Editing a minibinder against NADH-quinone oxidoreductase subunit E

The target is bacterial NADH-quinone oxidoreductase subunit E.

Target sequence: MSKADLANILSVDAVEEINVWIKKYPSNRKRSAIIPALTIAQEELGYLATKTMDAVADYLEIPHIAAYEVATFYSMFALEPQGKHVISLCTNVSCMLAGSEELKQWFHDELGITPGETSDDGRITLKEVECLAACGGAPMLEVDKQYHENLDVTKLAHLIKELP

Starting binder: SRRDRELLEEFRRRLREETREFERELEELRERGELRRGNEEFLKRFLRRVMELFAEYAARVEDDEYYDRIERLFYRAFEEGVEKYRRAR

Folding the sequences together gives this model.
Amino acid sequence: MSKADLANILSVDAVEEINVWIKKYPSNRKRSAIIPALTIAQEELGYLATKTMDAVADYLEIPHIAAYEVATFYSMFALEPQGKHVISLCTNVSCMLAGSEELKQWFHDELGITPGETSDDGRITLKEVECLAACGGAPMLEVDKQYHENLDVTKLAHLIKELP
Amino acid sequence: SRRDRELLEEFRRRLREETREFERELEELRERGELRRGNEEFLKRFLRRVMELFAEYAARVEDDEYYDRIERLFYRAFEEGVEKYRRAR
């Protein structure tokens, strides 16, 4: 019962949105809705677990491997849990000289994460980027598309504490 | 069929128009420095437009061979849009 499995994973609203896309295609071509279905699932859950991809595939009546191939081919899809907040730390030479390594060490010491990782509580995913185009404001980072400049570890700690 | 061949060619033309508009807007954003902010909403709008265009023609095409050809064009345009966005960032 593929519909029942998907309903255990996604909200009613998400399943109905997927149904809107499925209805746009011939009834023998449900597979054509694979990209919108995976997109909707990821927007609700934050990433695509194997269980989620399998449930979507069952719902569209395609093999599990077919959904996995699509999810791995298009890089917009995340196959691992992403933190509630995504933080991009600038680590180019100018930022390193201004102290970005101290901020990177703070994440390691206080949250147990290095770039590429997500904190144990699921709040923070840390990433490295080579340029945020604001060297005059170094050290800096981006939180969910918002720049924060002239940071030190005290300001960083406050910033992270105030995130929802 | 002749009808489905005409639908394929119409889809191809409209898809190229969407892709060219996306590329032009992408270059304008890059020149203004706005793309460096990692704003994926621009990419998502393009991908949604392409998905909706594909759905429009998928509903009209009757021949499986032409359906498969339209679907392949859709997948290629979708991936090319993602790649072009990434190269421009």
């Amino acid at each position: 019962m593929s519909k029942a499995d998907l309903a255990n994973i996604l909200s009613v609203d998400a399943v109905e949105e997927i149904n809107v896309w499925i209805k746009k295609y011939p009834s023998n071509r449900k597979r054509s809705a694979i990209i919108p279905a995976l997109t909707i699932a990821q927007e609700e859950l934050g990433y695509l677990a194997t269980k989620t991809m399998d449930a979507v595939a069952d719902y569209l009546e395609i093999p599990h491997i077919a959904a996995y191939e699509v999810a791995t081919f298009y890089s917009m899809f995340a196959l691992e849990p992403q933190g509630k907040h995504v933080i991009s730390l600038c680590t180019n030479v100018s930022c390193m000289l201004a102290g970005s390594e101290e901020l990177k060490q703070w994440f390691h010491d206080e949250l147990g994460i290095t770039p590429g990782e997500t904190s144990d509580d699921g709040r923070i995913t840390l990433k490295e980027v080579e340029c945020l185009a604001a060297c005059g404001g170094a050290p800096m980072l981006e939180v969910d598309k918002q720049y924060h400049e002239n940071l030190d570890v005290t300001k960083l700690a406050h910033l992270i504490k105030e995130l929802p | 069929s002749r009808r489905d061949r005409e639908l394929l060619e119409e889809f191809r033309r409209r898809l190229r128009e969407e892709t060219r508009e996306f590329e032009r807007e992408l270059e304008e954003l890059r020149e203004r420095g706005e793309l460096r902010r990692g704003n994926e909403e621009f990419l998502k709008r393009f991908l949604r437009r392409v998905m909706e265009l594909f759905a429009e023609y998928a509903a009209r095409v009757e021949d499986d061979e032409y359906y498969d050809r339209i679907e392949r064009l859709f997948y290629r345009a979708f991936e090319e849009g993602v790649e072009k966005y990434r190269r421009a960032r």

All structures and effects described here come from computation, not from experiment.

1. What happens when the starting binder, our first incumbent, takes E to W at position 41 in helix 2 and Y to K at position 67 in helix 3? Prediction: The mutant binds far more weakly. It has no reliable modelled pose. Binder E41 had no steady contact, whereas Y67 lay against target P26 and R29 and hydrogen-bonded to S32. Trading that ring for a positive charge near an arginine is a plausible cause, though the edits are not separated.

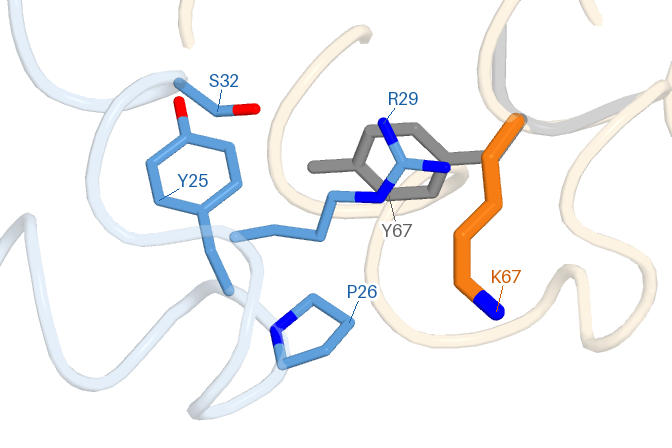
Y to K at position 67, overlaid on the earlier pose near target Y25, P26, R29 and S32, with the old side chain gray, the new one orange and target residues blue. Throughout, dashed lines are the polar contacts of just the one model drawn; some don't hold up in repeat predictions, and the text doesn't count them.

2. What follows from R to L at position 12 in helix 1 and E to Y at position 79 in helix 3? Prediction: Affinity increases, and this mutant becomes the incumbent. Position 12 makes no steady contact either way. Binder Y79 meets target F73 and Y74, as the glutamate did, and a ring may suit these aromatic neighbours better. Binder E83 also takes over from R86 in hydrogen-bonding to target S75. Neither edit can be credited alone.

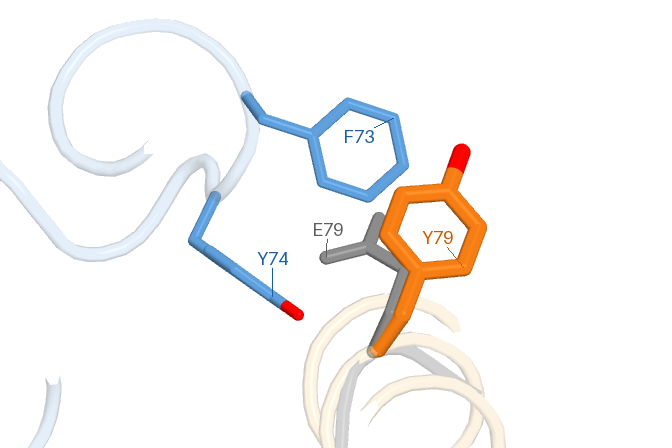
E to Y at position 79 beside target F73 and Y74, with the old binder overlaid on the new pose.

3. How does the binder fare with R to Q at loop position 37 and A to Q at position 55 in helix 2? Prediction: Affinity decreases sharply. No dependable pose emerges. Binder R37 only grazed target K145, but A55 sat against target K24 and Y25, where glutamine may lack room.

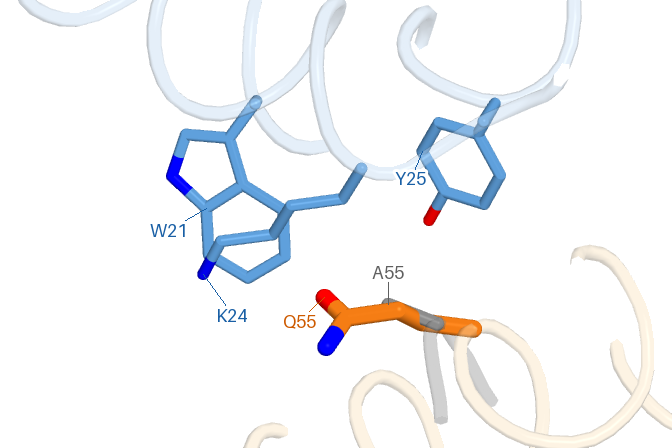
A to Q at position 55, with target W21, K24 and Y25.

4. What about A to F at position 58 in helix 2, with D to S at position 68 in helix 3? Prediction: Binding is much weaker. Binder F58 reaches beyond target Y25 to P26, R29 and S32, but S68 gives up the aspartate's salt bridge to target R29. The wider contact may reflect crowding, and the lost charge pair may also matter.

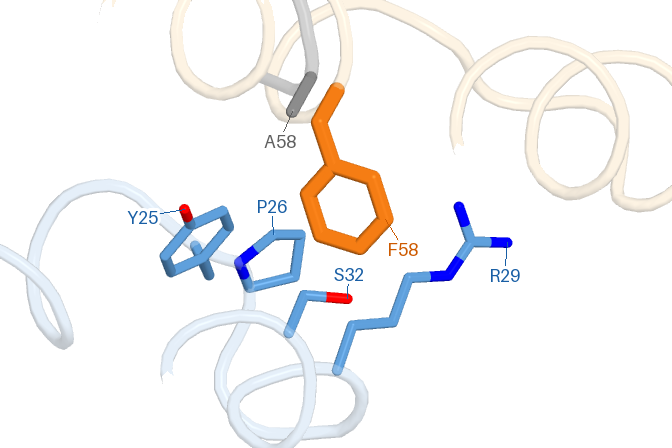
A to F at position 58, with target Y25, P26, R29 and S32.

5. What does F to Y at position 74 in helix 3 do by itself? Prediction: The mutant binds more tightly and is the new incumbent. Both rings rest on target I35. The added hydroxyl makes no identified hydrogen bond, so the contacts leave the gain unexplained.

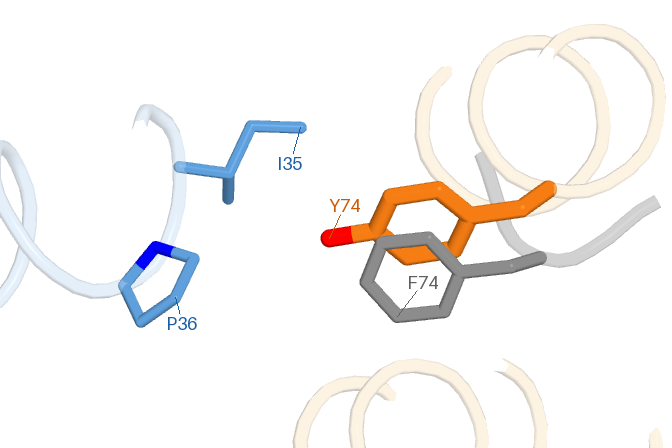
F to Y at position 74, with target I35 and P36.

6. Does K to R at position 44 in helix 2 matter? Prediction: Affinity is about the same, so the incumbent stays. The lysine brushed target E43, while the arginine lies near the like charge of target K145. Binder E52 gains contact with target W21, perhaps offsetting any repulsion.

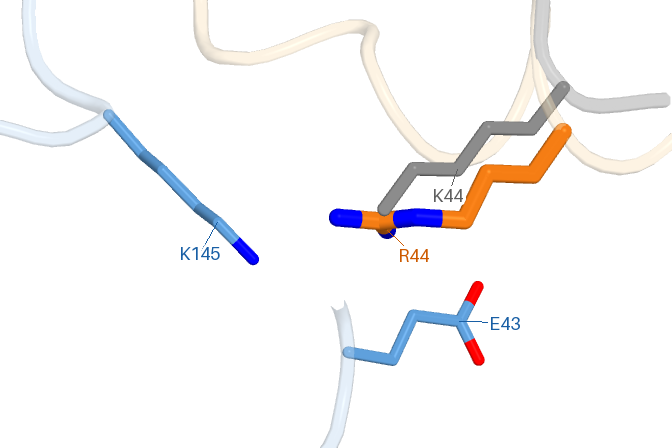
K to R at position 44, with target E43 and K145.

7. And A to S at position 55 in helix 2? Prediction: Binding is essentially unchanged, and alanine is kept. Serine touches the same target residues, K24 and Y25. It is only a hydroxyl larger, which fits the idea that this site accepts small side chains.

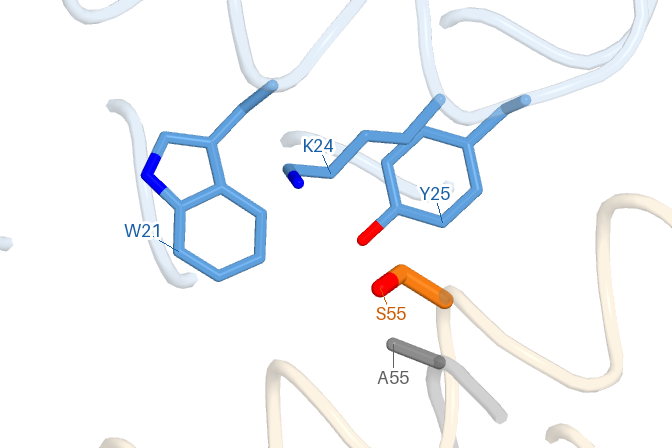
A to S at position 55, with target W21, K24 and Y25.

8. What comes of A to Y at position 58 in helix 2 and E to L at position 71 in helix 3? Prediction: The mutant binds much more weakly. Its placement on the target is uncertain. Tyrosine puts bulk where alanine met target Y25, and leucine cannot form the glutamate's hydrogen bond to target S32. Either could be responsible.

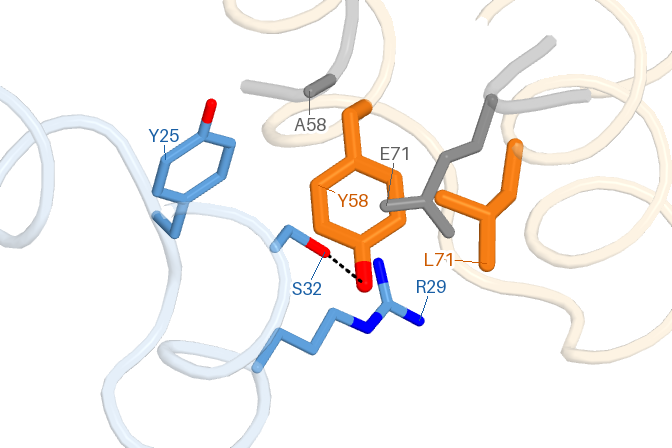
A to Y at position 58 and E to L at position 71, with target Y25, R29 and S32.

9. How do F to W at position 78 and V to I at position 82, both in helix 3, work out? Prediction: Affinity increases, and both edits join the incumbent. Binder W78 keeps target I35 and Y74 and exchanges M76 for F77. Binder I82 retains target M76 and adds Y74. Together, the larger side chains probably fill this hydrophobic patch better. Binder K44 also forms a salt bridge with target E43.

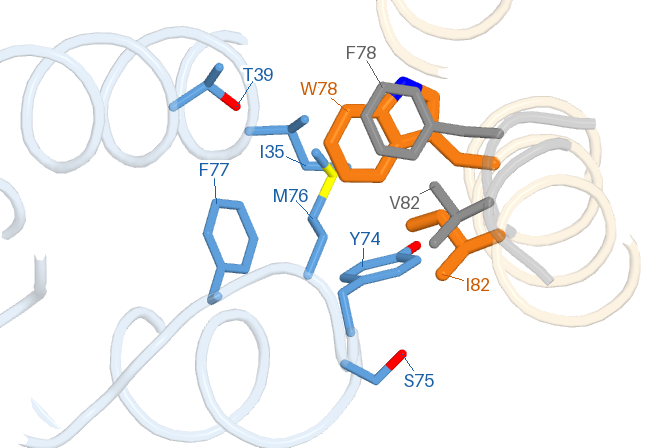
F to W at position 78 and V to I at position 82, with target I35, Y74, M76 and F77.

10. What is the effect of A to T at position 58 in helix 2 and D to T at position 68 in helix 3? Prediction: Affinity decreases greatly. Target R29 loses its salt bridge to position 68 and instead makes backbone hydrogen bonds with binder T58, V61 and E62. Binder Y67 leaves target P26, and binder E71 releases target S32. The new bonds apparently do not compensate.

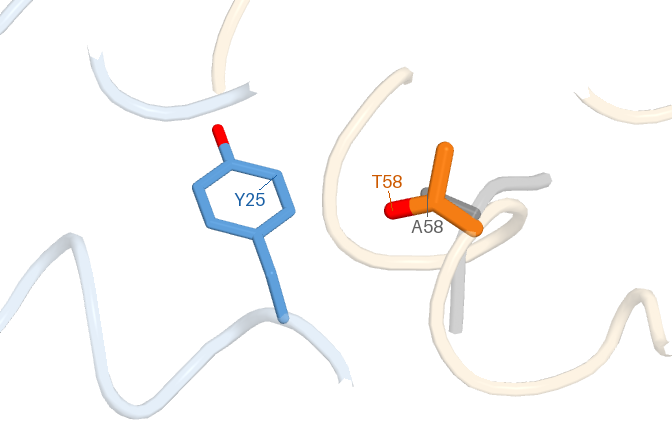
A to T at position 58, with target Y25.

11. What if A to Q at position 55 in helix 2 accompanies D to W at position 68 in helix 3? Prediction: Binding is far weaker. The model finds no trustworthy pose, as with the earlier Q55 mutant. That strengthens the suspicion of crowding at target K24 and Y25, but tryptophan also removes a charge partner of target R29.

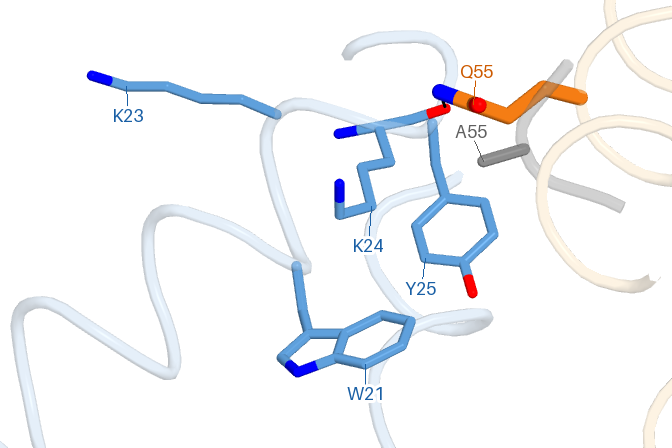
A to Q at position 55, with target W21, K23, K24 and Y25.

12. Where do Y to R at position 67 and I to V at position 82, both in helix 3, lead? Prediction: There is a large decrease in affinity. Binder R67 still meets target P26 and R29, but loses the hydrogen bond to S32 and brings a like charge close to R29. Binder V82 keeps target M76 but no longer reaches Y74. Both changes may contribute.

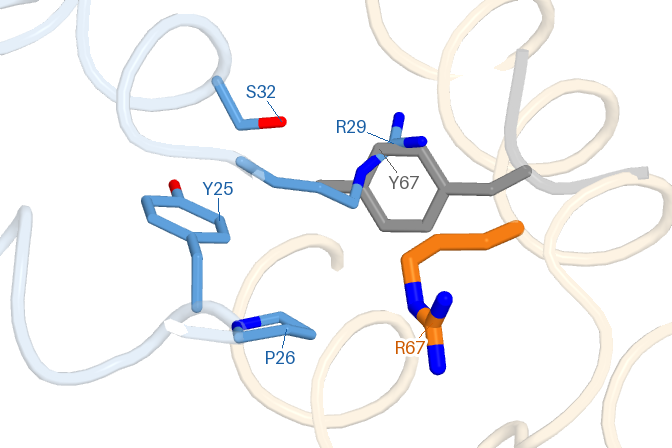
Y to R at position 67, with target Y25, P26, R29 and S32.

13. What results from A to K at position 58 in helix 2 and R to L at position 86 in helix 3? Prediction: The mutant binds far more weakly. Position 86 only skims target S75 before and after. Binder K58 adds a hydrogen bond to target S32, but binder A55, Y67 and D68 lose their contacts with target Y25, P26 and R29, respectively. The longer side chain seems to displace its neighbours.

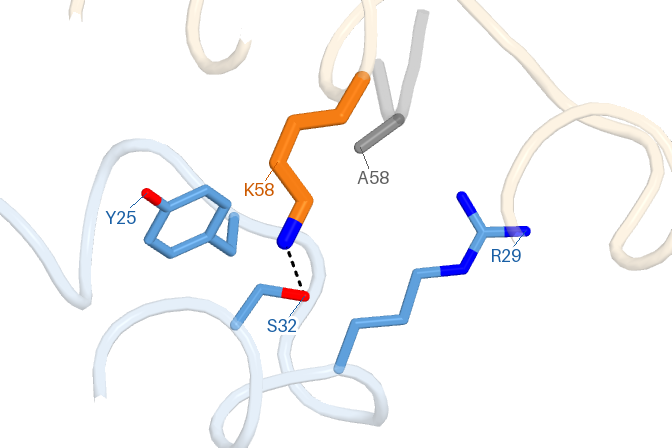
A to K at position 58, with target Y25, R29 and S32.

14. How does the binder respond to R to E at loop position 37 and Y to F at position 75 in helix 3? Prediction: Affinity holds about level, and neither edit is kept. Position 37 remains peripheral. Binder F75 preserves the contact with target I35 and the backbone hydrogen bond to target Y74, and adds I34. The tyrosine hydroxyl therefore looks dispensable.

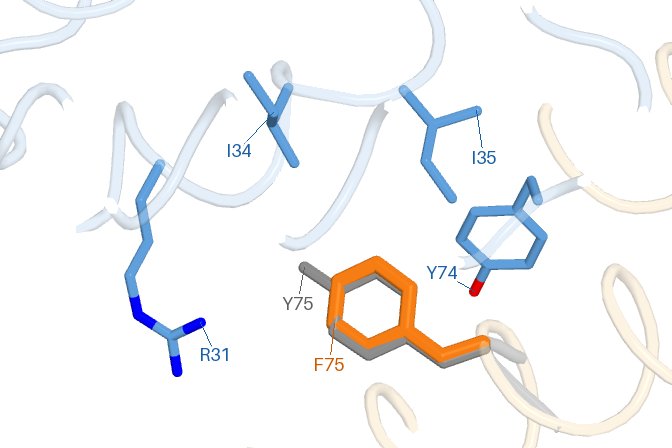
Y to F at position 75 near target R31, I34, I35 and Y74, with the old binder overlaid on the new pose.

15. What of R to Y at loop position 37 and Y to I at position 75 in helix 3? Prediction: Affinity decreases steeply. Binder Y37 gains contact with target Q146. Binder I75 touches target Y74, but the backbone hydrogen bond to it is gone, and binder positions 74 and 75 both lose target I35. Since phenylalanine was tolerated, position 75 probably needs a ring.

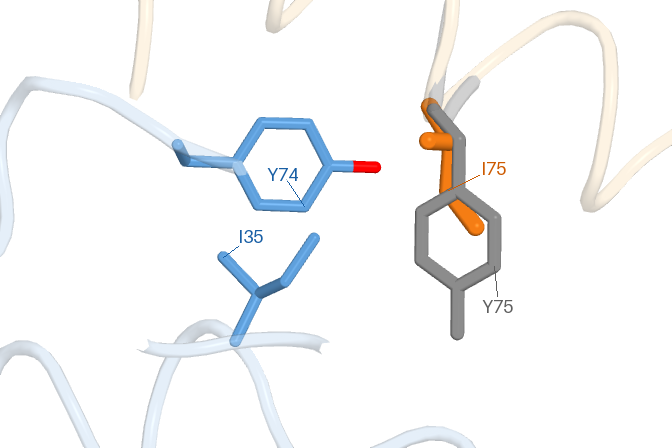
Y to I at position 75 near target I35 and Y74, with the old binder overlaid on the new pose.

16. What do D to I at position 68 and E to D at position 71, both in helix 3, bring? Prediction: The mutant binds more weakly. Neither new side chain holds a steady contact. Isoleucine cannot pair with the charge of target R29, and aspartate is presumably too short to reach target S32.

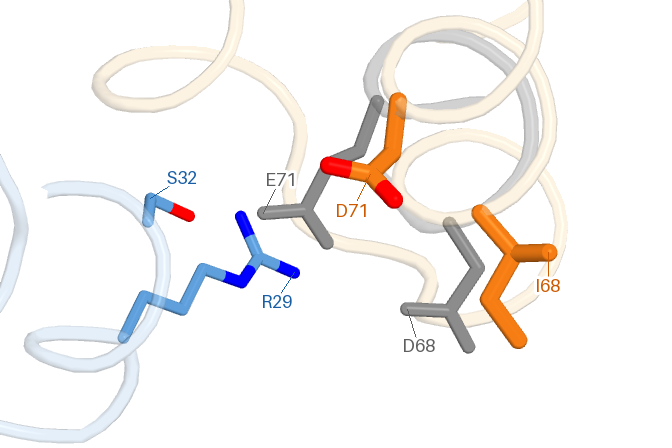
D to I at position 68 and E to D at position 71, with target R29 and S32.

17. What happens with R to S at loop position 36 and Y to E at position 79 in helix 3? Prediction: Affinity decreases. Binder S36 scarcely reaches target Y147, against which the arginine rested. Binder E79 keeps target Y74 but loses F73, and nearby contacts with target I35 and Y74 fall away. This agrees with mutant 2 in favoring tyrosine, though the edit is again not isolated.

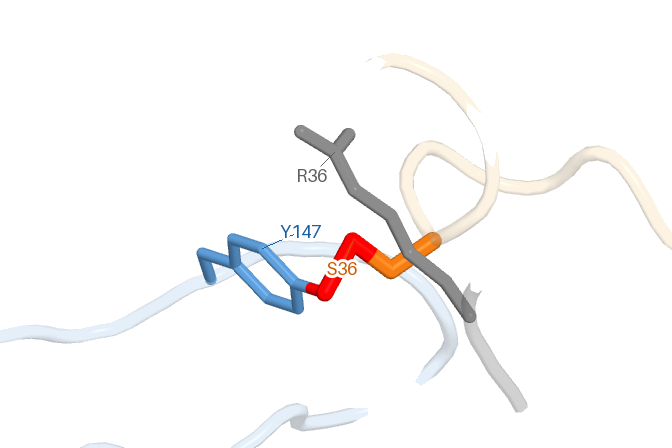
R to S at position 36, with target Y147.

18. Does D to E at position 64 in helix 3 make a difference? Prediction: Affinity stays much the same, and the incumbent stands. Either acid forms a salt bridge with target R29, suggesting that charge matters more than length here.

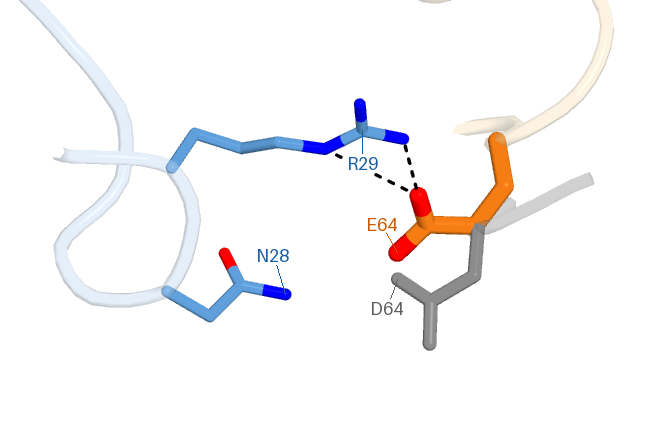
D to E at position 64, with target N28 and R29.

The best design is mutant 9, predicted to bind far more tightly than the start. It carries R to L at position 12, F to Y at position 74, F to W at position 78, E to Y at position 79 and V to I at position 82.

Final binder: SRRDRELLEEFLRRLREETREFERELEELRERGELRRGNEEFLKRFLRRVMELFAEYAARVEDDEYYDRIERLYYRAWYEGIEKYRRAR

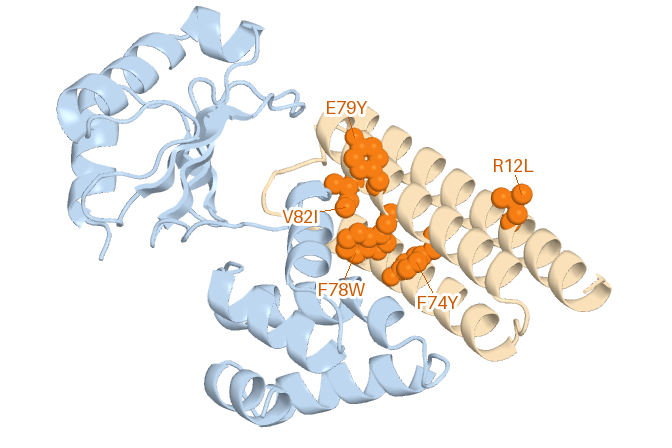
The final complex, with the target pale blue, the binder pale orange and side chains that differ from the start as orange spheres.

What does this target want? Around target I35, F73, Y74, M76 and F77, the predictions favor large aromatic or hydrophobic side chains from binder helix 3: Y74, Y or F at 75, W78, Y79 and I82. Binder L47, M51 and F54 supply further packing from helix 2, but were never varied.

Around target K24, Y25, R29 and S32, the predictions favor preserving a close fit. That means A or S at binder position 55, A at 58, an acid at 64, and Y67, D68 and E71 for the salt bridge and hydrogen bonds. They argue against enlarging position 58, glutamine at 55, positive charge at 67, and removing the acid at 68 or the ring at 75. These warnings all come from paired edits, so each position's share remains uncertain.